What a polymerase nucleotidyl transferase domain-containing protein wants from a binder

What should a binder set against a phenylalanine on a target helix, when a tyrosine sits beside it and glutamates lie close by? The ring wants greasy company, while its neighbors offer polar groups and negative charge. The target is a polymerase nucleotidyl transferase domain-containing protein from Planctomycetota, and the binder is a small helical protein. No measured binding stands behind anything that follows: the structures and the outcomes alike are computed.

Target sequence: MIESKRDYSKEIADICKQHNVKYMGLRGSSYDQENIGTEDPEIYFLVEFFPMEPKEYGRCYFGLEKELENLFGREVILCDLTGITLPELLGPLTKRKTDIYKA

Starting binder sequence: SRRERVVKRAKEVSNGKGKEIIKKILESMSPSMAKENEEAASKLGIDISSLLSGKFSEESIEEAAEELGDDFNAEDFAAVLLNLLNIVRFL

Predicted complex (target, then binder):
Amino acid sequence: MIESKRDYSKEIADICKQHNVKYMGLRGSSYDQENIGTEDPEIYFLVEFFPMEPKEYGRCYFGLEKELENLFGREVILCDLTGITLPELLGPLTKRKTDIYKA
Amino acid sequence: SRRERVVKRAKEVSNGKGKEIIKKILESMSPSMAKENEEAASKLGIDISSLLSGKFSEESIEEAAEELGDDFNAEDFAAVLLNLLNIVRFL
Repeated sequence: MIESKRDYSKEIADICKQHNVKYMGLRGSSYDQENIGTEDPEIYFLVEFFPMEPKEYGRCYFGLEKELENLFGREVILCDLTGITLPELLGPLTKRKTDIYKA
Repeated sequence: SRRERVVKRAKEVSNGKGKEIIKKILESMSPSMAKENEEAASKLGIDISSLLSGKFSEESIEEAAEELGDDFNAEDFAAVLLNLLNIVRFL
């Protein structure tokens, strides 16, 4: 997980702005969020993008993934929540999330 | 490569339970979203059933993208597919 909230918050915000991100959350992969920042091989992010033109989605999705991987040095698993409306999916997907960026 | 990551995730999902989760995700999309995704997959010549069966490969993604040209590029479709597979990973 982020060791210095202030340092990573600025870099996360810059990365999110560059990739048309409206919202980013951090999702725990086990008991509470402590496992995310220190020992997990992967980091799980929830994202929502602003509406964008067709050819921009891939650039934003993979670009975001790469920049976050570069920042944290771990594999990143992104979940774009845009368009998912079923409560039985949204509940489990957003369980134990921590909001880390809002445009 | 990005396409390689999609193939890796597809193999992880193809072992059964992931198929039902992806099917439920596709059924839960709004009508407009479902139409857009089905149209995109059809334009790429990619059968969602093939993805769920684990027959989907890097080569298939590249071939589908070449057929679409500029209207819907392969990178956009690869991102959509990767996201569906990652949702399974989250659940």

That phenylalanine is the target's Phe62. In the starting model, the binder's Arg2, Ala78, Ala79 and Leu82 lie against it, and the binder's Arg5 pairs with target Glu65 and Glu69. Further along, the binder's last helix runs past target Tyr44, Ile77 and Leu93, and its second helix meets the loop around target Leu86. This is the first working design, and each set of edits is judged against the working design of its moment.

Begin in the last helix, where the binder's Asn86 hydrogen-bonds to target Tyr61 and to the backbone of Leu78. What if it becomes a large aromatic, in M29N/N86W? The calculation strongly disfavors this design, and the working design stands. The model no longer places the binder reliably, so the new contacts can't be read. Perhaps tryptophan is too bulky for a spot where asparagine made polar bonds, though M29N, in helix 2, changed too.

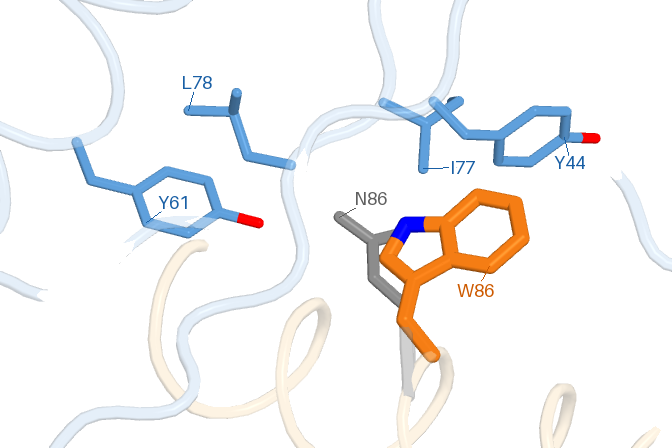
The binder's N86W near target Tyr44, Tyr61, Ile77 and Leu78, with the old side chain gray, the new one orange and the target's residues blue. These views use one predicted model apiece and draw its polar contacts as dashes; the text goes by what most predictions agree on, which may be fewer bonds.

Does an aspartate that bonds to the target's backbone earn its place? Try S32N/D76A/R89K. This is a better predicted binder, and it becomes the working design. Asp76, in the last helix, had bonded to the backbone of target Lys55, Tyr57 and Gly58; Ala76 makes only slight contact there. Lys89 keeps the salt bridge with target Glu42, as its positive charge would suggest, and residue 32 has no steady contact before or after. The contacts don't explain the gain.

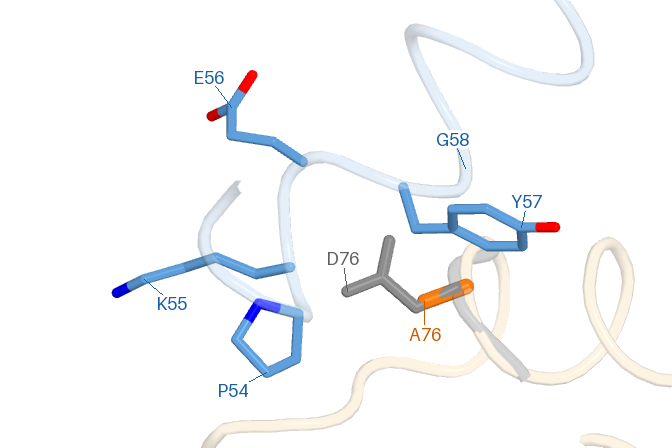
The binder's D76A beside target Pro54, Lys55, Glu56, Tyr57 and Gly58.

Can more grease around Phe62 help? Consider R2L/A79I/L91F. Computed binding goes down, so these edits are dropped. Leu2 and Ile79 still touch target Phe62, and Phe91, at the chain's end, still meets Pro92 and Leu93. Elsewhere, though, the binder's Arg5 loses its salt bridge with target Glu69, and Lys8 loses one with Glu75. Lost charge pairing may be part of the cost, but no single edit can be blamed.

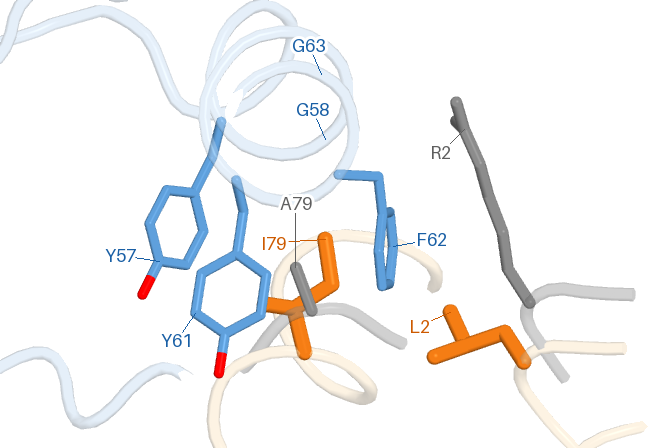
The binder's A79I and R2L around target Tyr57, Gly58, Tyr61, Phe62 and Gly63.

Would a smaller aromatic than tryptophan suit position 86? The design is M29T/E75Q/N86F. It is expected to reduce affinity greatly, and the working design is unchanged. Once more there is no dependable placement to inspect. Before the edits, Asn86 held its polar bonds to target Tyr61 and Leu78, while Glu75 lay against Gly58 and Phe62. Phenylalanine can't replace asparagine's side-chain hydrogen bonds, which may matter here, but the three edits came together.

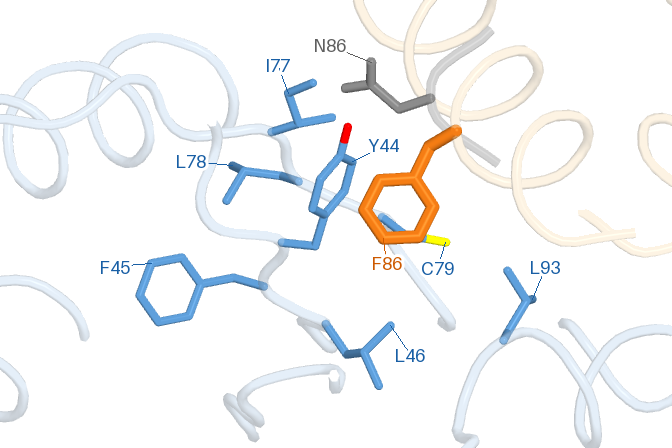
The binder's N86F near target Tyr44, Phe45, Leu46, Ile77, Leu78, Cys79 and Leu93.

What happens when charges are rearranged, in R9N/I87E/K89N? The calculation disfavors it heavily, and nothing is carried forward. The binder's Arg9 and Lys89 had paired with target Glu75 and Glu42, and Ile87 had sat against the nonpolar Ile84 and Leu93. The edits remove two positive charges and put a negative one in greasy surroundings, a likely reason for trouble, although the model finds no reliable pose to confirm it.

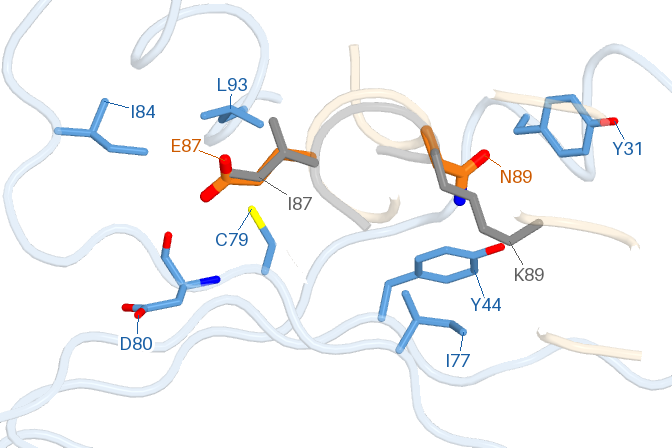
The binder's I87E and K89N near target Tyr31, Tyr44, Ile77, Cys79, Asp80, Ile84 and Leu93.

Phe90, near the end of the last helix, reaches target Arg27, Tyr44, Leu46, Ile77, Cys79 and Leu93. Does it need all that bulk? In D71N/A79V/F90V, the result is a poorer predicted binder, and the working design stays. Val90 gives up Leu46 and Ile77, along with the backbone hydrogen bond to Arg27, while Val79 keeps its aromatic neighbors. Contacts from the binder's Val80 and Leu82 to target tyrosines fade as well, so the contacts don't single out a cause.

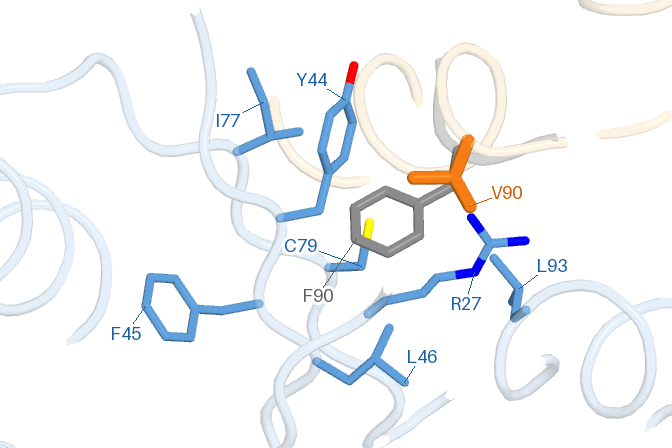
The binder's F90V near target Arg27, Tyr44, Phe45, Leu46, Ile77, Cys79 and Leu93.

And if position 90 is cut back further, with S28D/D71K/F90A? The calculation favors this design, which becomes the working design. Ala90 touches only Tyr44 but retains its backbone hydrogen bond to target Arg27. In helix 2, Asp28 now hydrogen-bonds to Thr85, both side chain and backbone, where Ser28 merely touched Leu86. Those new polar bonds may outweigh the lost bulk, though the edits aren't separated; Lys71 has no steady contact.

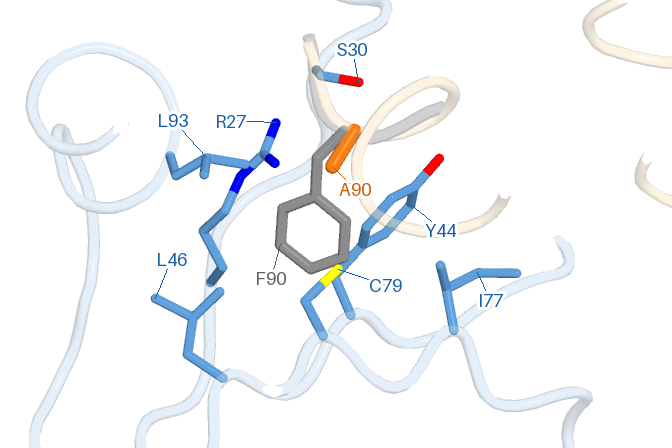
The binder's F90A near target Arg27, Ser30, Tyr44, Leu46, Ile77, Cys79 and Leu93.

Can the chain's last residue do more than rest on a greasy patch? The edits are N73S/L91Y. They are expected to enhance affinity, and both join the working design. Tyr91 keeps Leu91's contacts with target Pro92 and Leu93 and adds a hydrogen bond to the backbone of Leu89. A side chain both aromatic and polar plausibly suits that mixed surface. Ser73, like Asn73, makes only slight contact with Lys55.

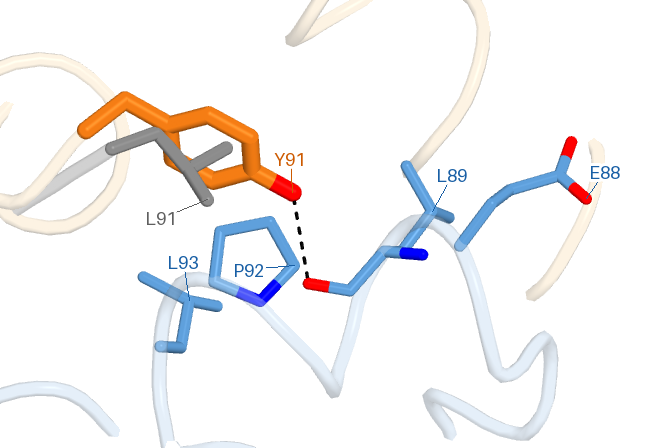
The binder's L91Y near target Glu88, Leu89, Pro92 and Leu93.

Is Asp28 valuable for its polarity, or would a greasy side chain serve? Ask it with D28M/N32D. Computed binding goes down, and the working design keeps Asp28 and Asn32. Met28 touches target Leu86, Glu88 and Leu89 but has none of the aspartate's hydrogen bonds to Thr85 and the backbone of Leu86. Methionine's nonpolar side chain can't make up that loss, a probable factor, though Asp32 also gives up a faint contact with the loop.

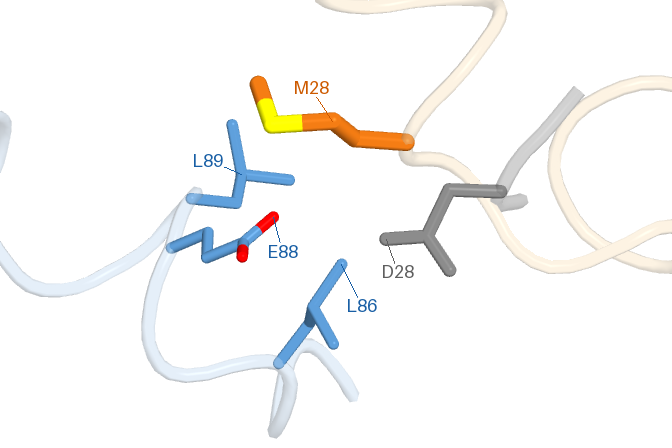
The binder's D28M near target Leu86, Glu88 and Leu89.

Target Asp80 is negative, so should a lysine face it? The design is R2M/F72Q/N83K. It ranks as a poorer predicted binder and is set aside. Lys83 does gain a salt bridge with Asp80, but the hydrogen bond that Asn83 made to target Tyr61 is gone. Met2 still touches Phe62, and Gln72 trades Pro54 for Lys55. The new charge pair evidently doesn't rescue the combination; which edit hurts is unresolved.

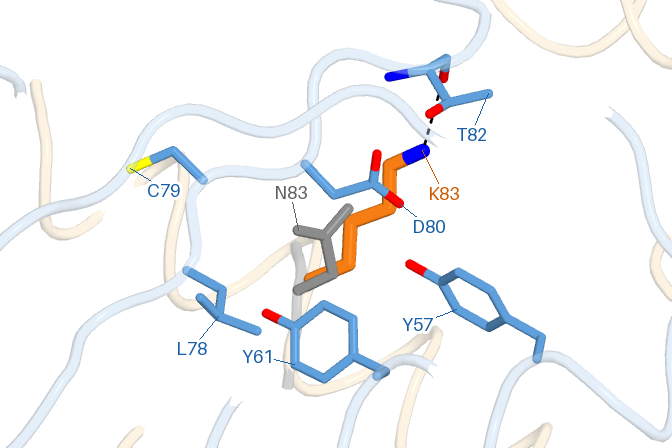
The binder's N83K near target Tyr57, Tyr61, Leu78, Cys79, Asp80 and Thr82.

Could a small polar residue stand in for Asp28? Here are D28S/N32Q/D70K. The calculation disfavors them together, and the working design remains. Ser28 bonds to target Thr85 through its backbone only and otherwise touches just Leu86. Lys70 also loses the backbone hydrogen bond that Asp70 made to Lys55. Fewer polar bonds may explain the drop, but positions 28 and 70 share the suspicion.

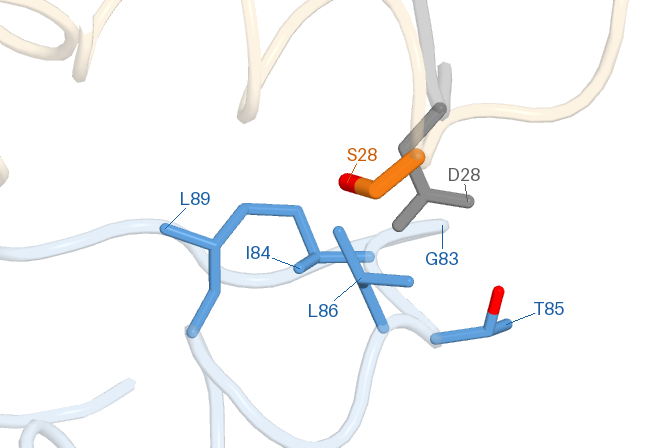
The binder's D28S near target Gly83, Ile84, Thr85, Leu86 and Leu89.

Does it matter which positive residue faces the target's glutamates? Take R5K/E36N/F72Y. This is a better predicted binder, and all three edits enter the working design. Lys5 keeps the salt bridges with Glu65 and Glu69, as its like charge allows. Tyr72 still rests on target Pro54, and residue 36 makes no steady contact either way. With the listed contacts unchanged, they don't account for the gain.

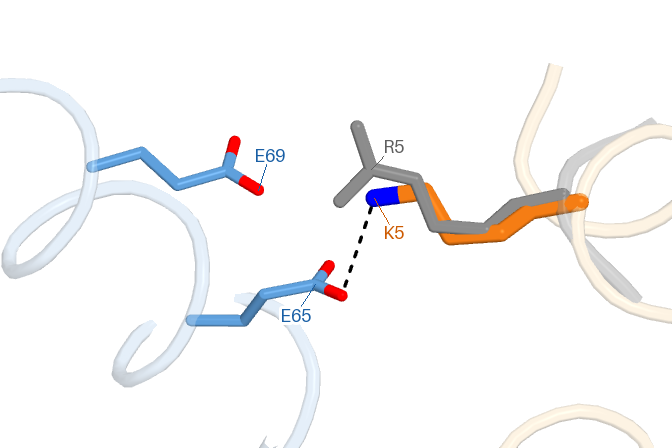
The binder's R5K facing target Glu65 and Glu69.

Back to Phe62: would larger side chains around it help now, in R2L/A78L/L82Y? Affinity is expected to be reduced, so the working design holds. Leu2, Leu78 and Tyr82 all still touch Phe62, but Tyr82 loses Tyr61, and Lys5 loses its salt bridge with Glu69. The bulkier set may disturb that charge pairing, yet the trial doesn't show which member is responsible.

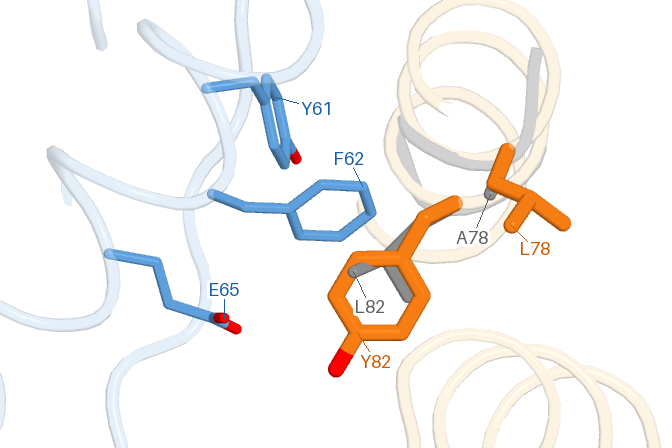
The binder's L82Y and A78L around target Tyr61, Phe62 and Glu65.

What if the terminal tyrosine goes back to leucine, as in N37H/A40E/Y91L? The calculation comes out against it, and Tyr91 stays. Leu91 still meets target Pro92 and Leu93 but lacks the hydrogen bond to Leu89's backbone, a reasonable source of the loss. Residues 37 and 40 have no steady contact before or after, though their influence can't be excluded.

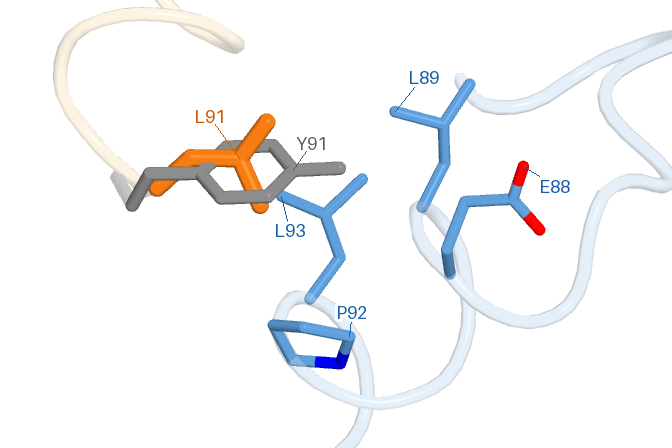
The binder's Y91L near target Glu88, Leu89, Pro92 and Leu93.

Does a tyrosine at position 82 fare better without changes at 2 and 78? The design is L44K/L82Y. Again computed binding goes down, and neither edit is kept. Tyr82 holds on to target Tyr61 and Phe62 and even gains a hydrogen bond to Glu65. Meanwhile Lys5 loses its contact with Glu65 and its salt bridge with Glu69. Perhaps the larger side chain interferes with that pairing; Lys44 touches nothing steadily.

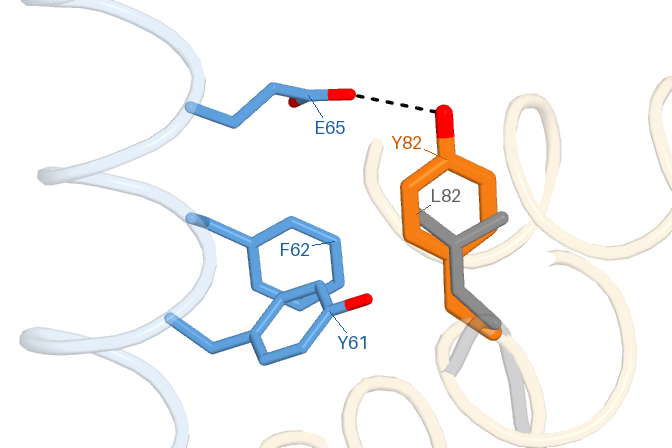
The binder's L82Y near target Tyr61, Phe62 and Glu65.

Now pair the leucine at 91 with different partners: G16P/A78L/Y91L. How does it fare? It is a poorer predicted binder, and the working design is untouched. Leu91 again lacks the polar bond to Leu89, which may contribute. Leu78 still lies against target Phe62, so its extra size brings no new partner, and Pro16 has no steady contact.

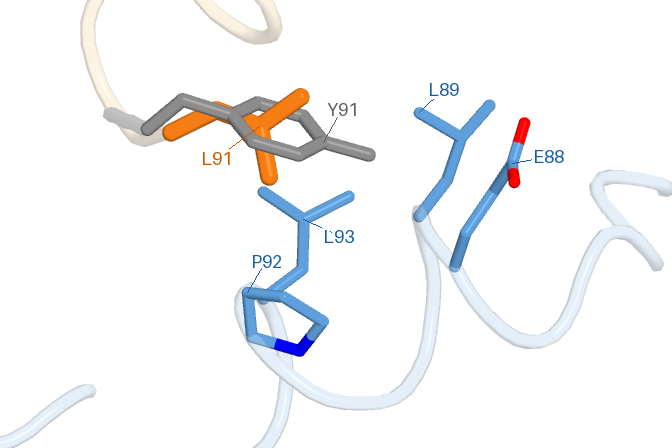
The binder's Y91L near target Glu88, Leu89, Pro92 and Leu93.

What does a negative charge do opposite glutamates? See K5E/D70N/L82Q. The calculation disfavors this design by a wide margin, and it goes no further. Glu5 loses all steady contact with target Glu65 and Glu69, as repulsion between like charges would lead one to expect. Asn70 drops its backbone bond to Lys55, while Gln82 keeps Tyr61 and Phe62, so the charge reversal is a strong suspect but not an isolated one.

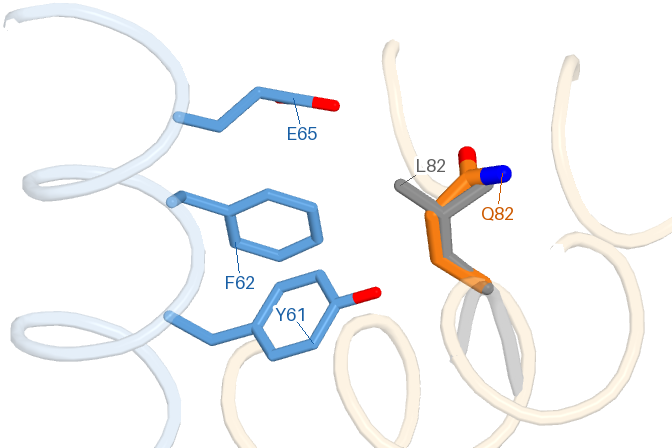
The binder's L82Q near target Tyr61, Phe62 and Glu65.

Can the same acid, one carbon shorter, replace Glu75? Look at M29E/E75D/A78L. Affinity is predicted to fall, and the working design stays put. Asp75 only grazes target Gly58 and Phe62, which its shorter side chain may explain. Glu29 also loses Met29's contact with Ile84, and Leu78 merely keeps Phe62, so the blame is shared.

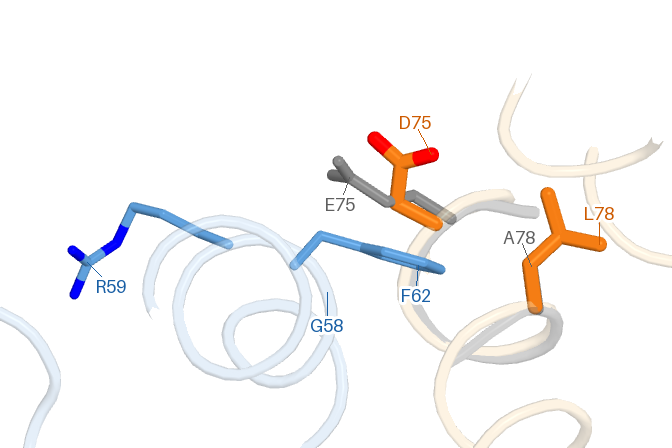
The binder's E75D and A78L near target Gly58, Arg59 and Phe62.

Last in the helix comes Val80, which lies against target Tyr57. Would a more polar residue of similar size do, in S30A/V80T? The calculation finds this the poorer design, and Val80 remains. Thr80 makes only slight contact with Tyr57, perhaps because it is less greasy. Residue 30 has no steady contact in either form.

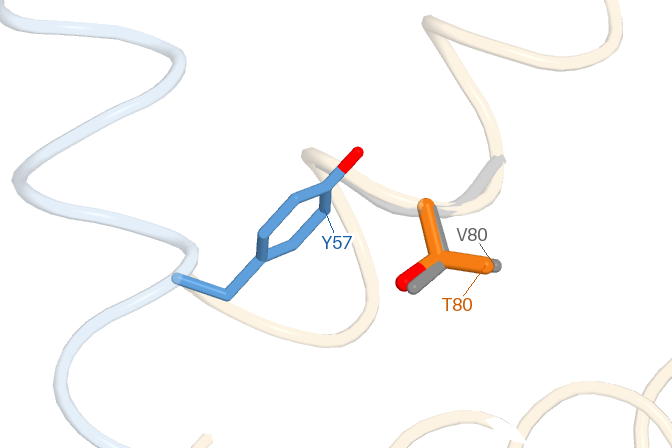
The binder's V80T beside target Tyr57.

So which design is the overall best? It is the one formed by R5K/E36N/F72Y on top of the earlier accepted edits, and it is a far better predicted binder than the start.

Final binder sequence: SRREKVVKRAKEVSNGKGKEIIKKILEDMSPNMAKNNEEAASKLGIDISSLLSGKFSEESIEEAAEELGDKYSAEAFAAVLLNLLNIVKAY

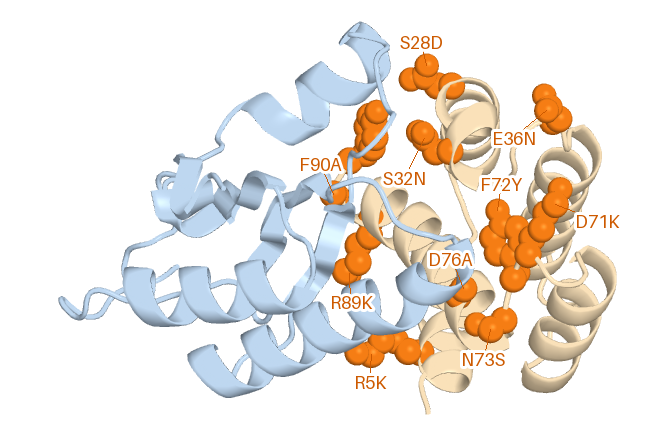
The whole final complex, with the target pale blue, the binder pale orange and the side chains that differ from the start shown as orange spheres.

What, then, does this target want? Around Phe62 and Tyr61, the predictions favor a compact, mostly nonpolar surface: alanine at 78 and 79, leucine at 82, valine at 80 against Tyr57. Larger residues at 78 and 79, and tyrosine or glutamine at 82, appear only in losing combinations. Beside that patch, position 5 wants a positive charge for Glu65 and Glu69; lysine and arginine both pair with them, and glutamate is best avoided. Positive residues at 9 and 89 likewise suit Glu75 and Glu42.

Asparagine at 86 and 83 offers polar bonds to Tyr61 and nearby backbone, and the predictions give no support to aromatics at 86 or lysine at 83. Position 28 favors aspartate for Thr85, over serine or methionine. Position 91 favors tyrosine, which joins greasy contact to a polar bond; leucine there loses that bond. Position 87 should probably stay nonpolar. Position 90 tolerates alanine, so bulk there seems dispensable in that setting, while valine came out worse in other company. Most of these lessons come from edits made together, so treat them as leads to test one at a time.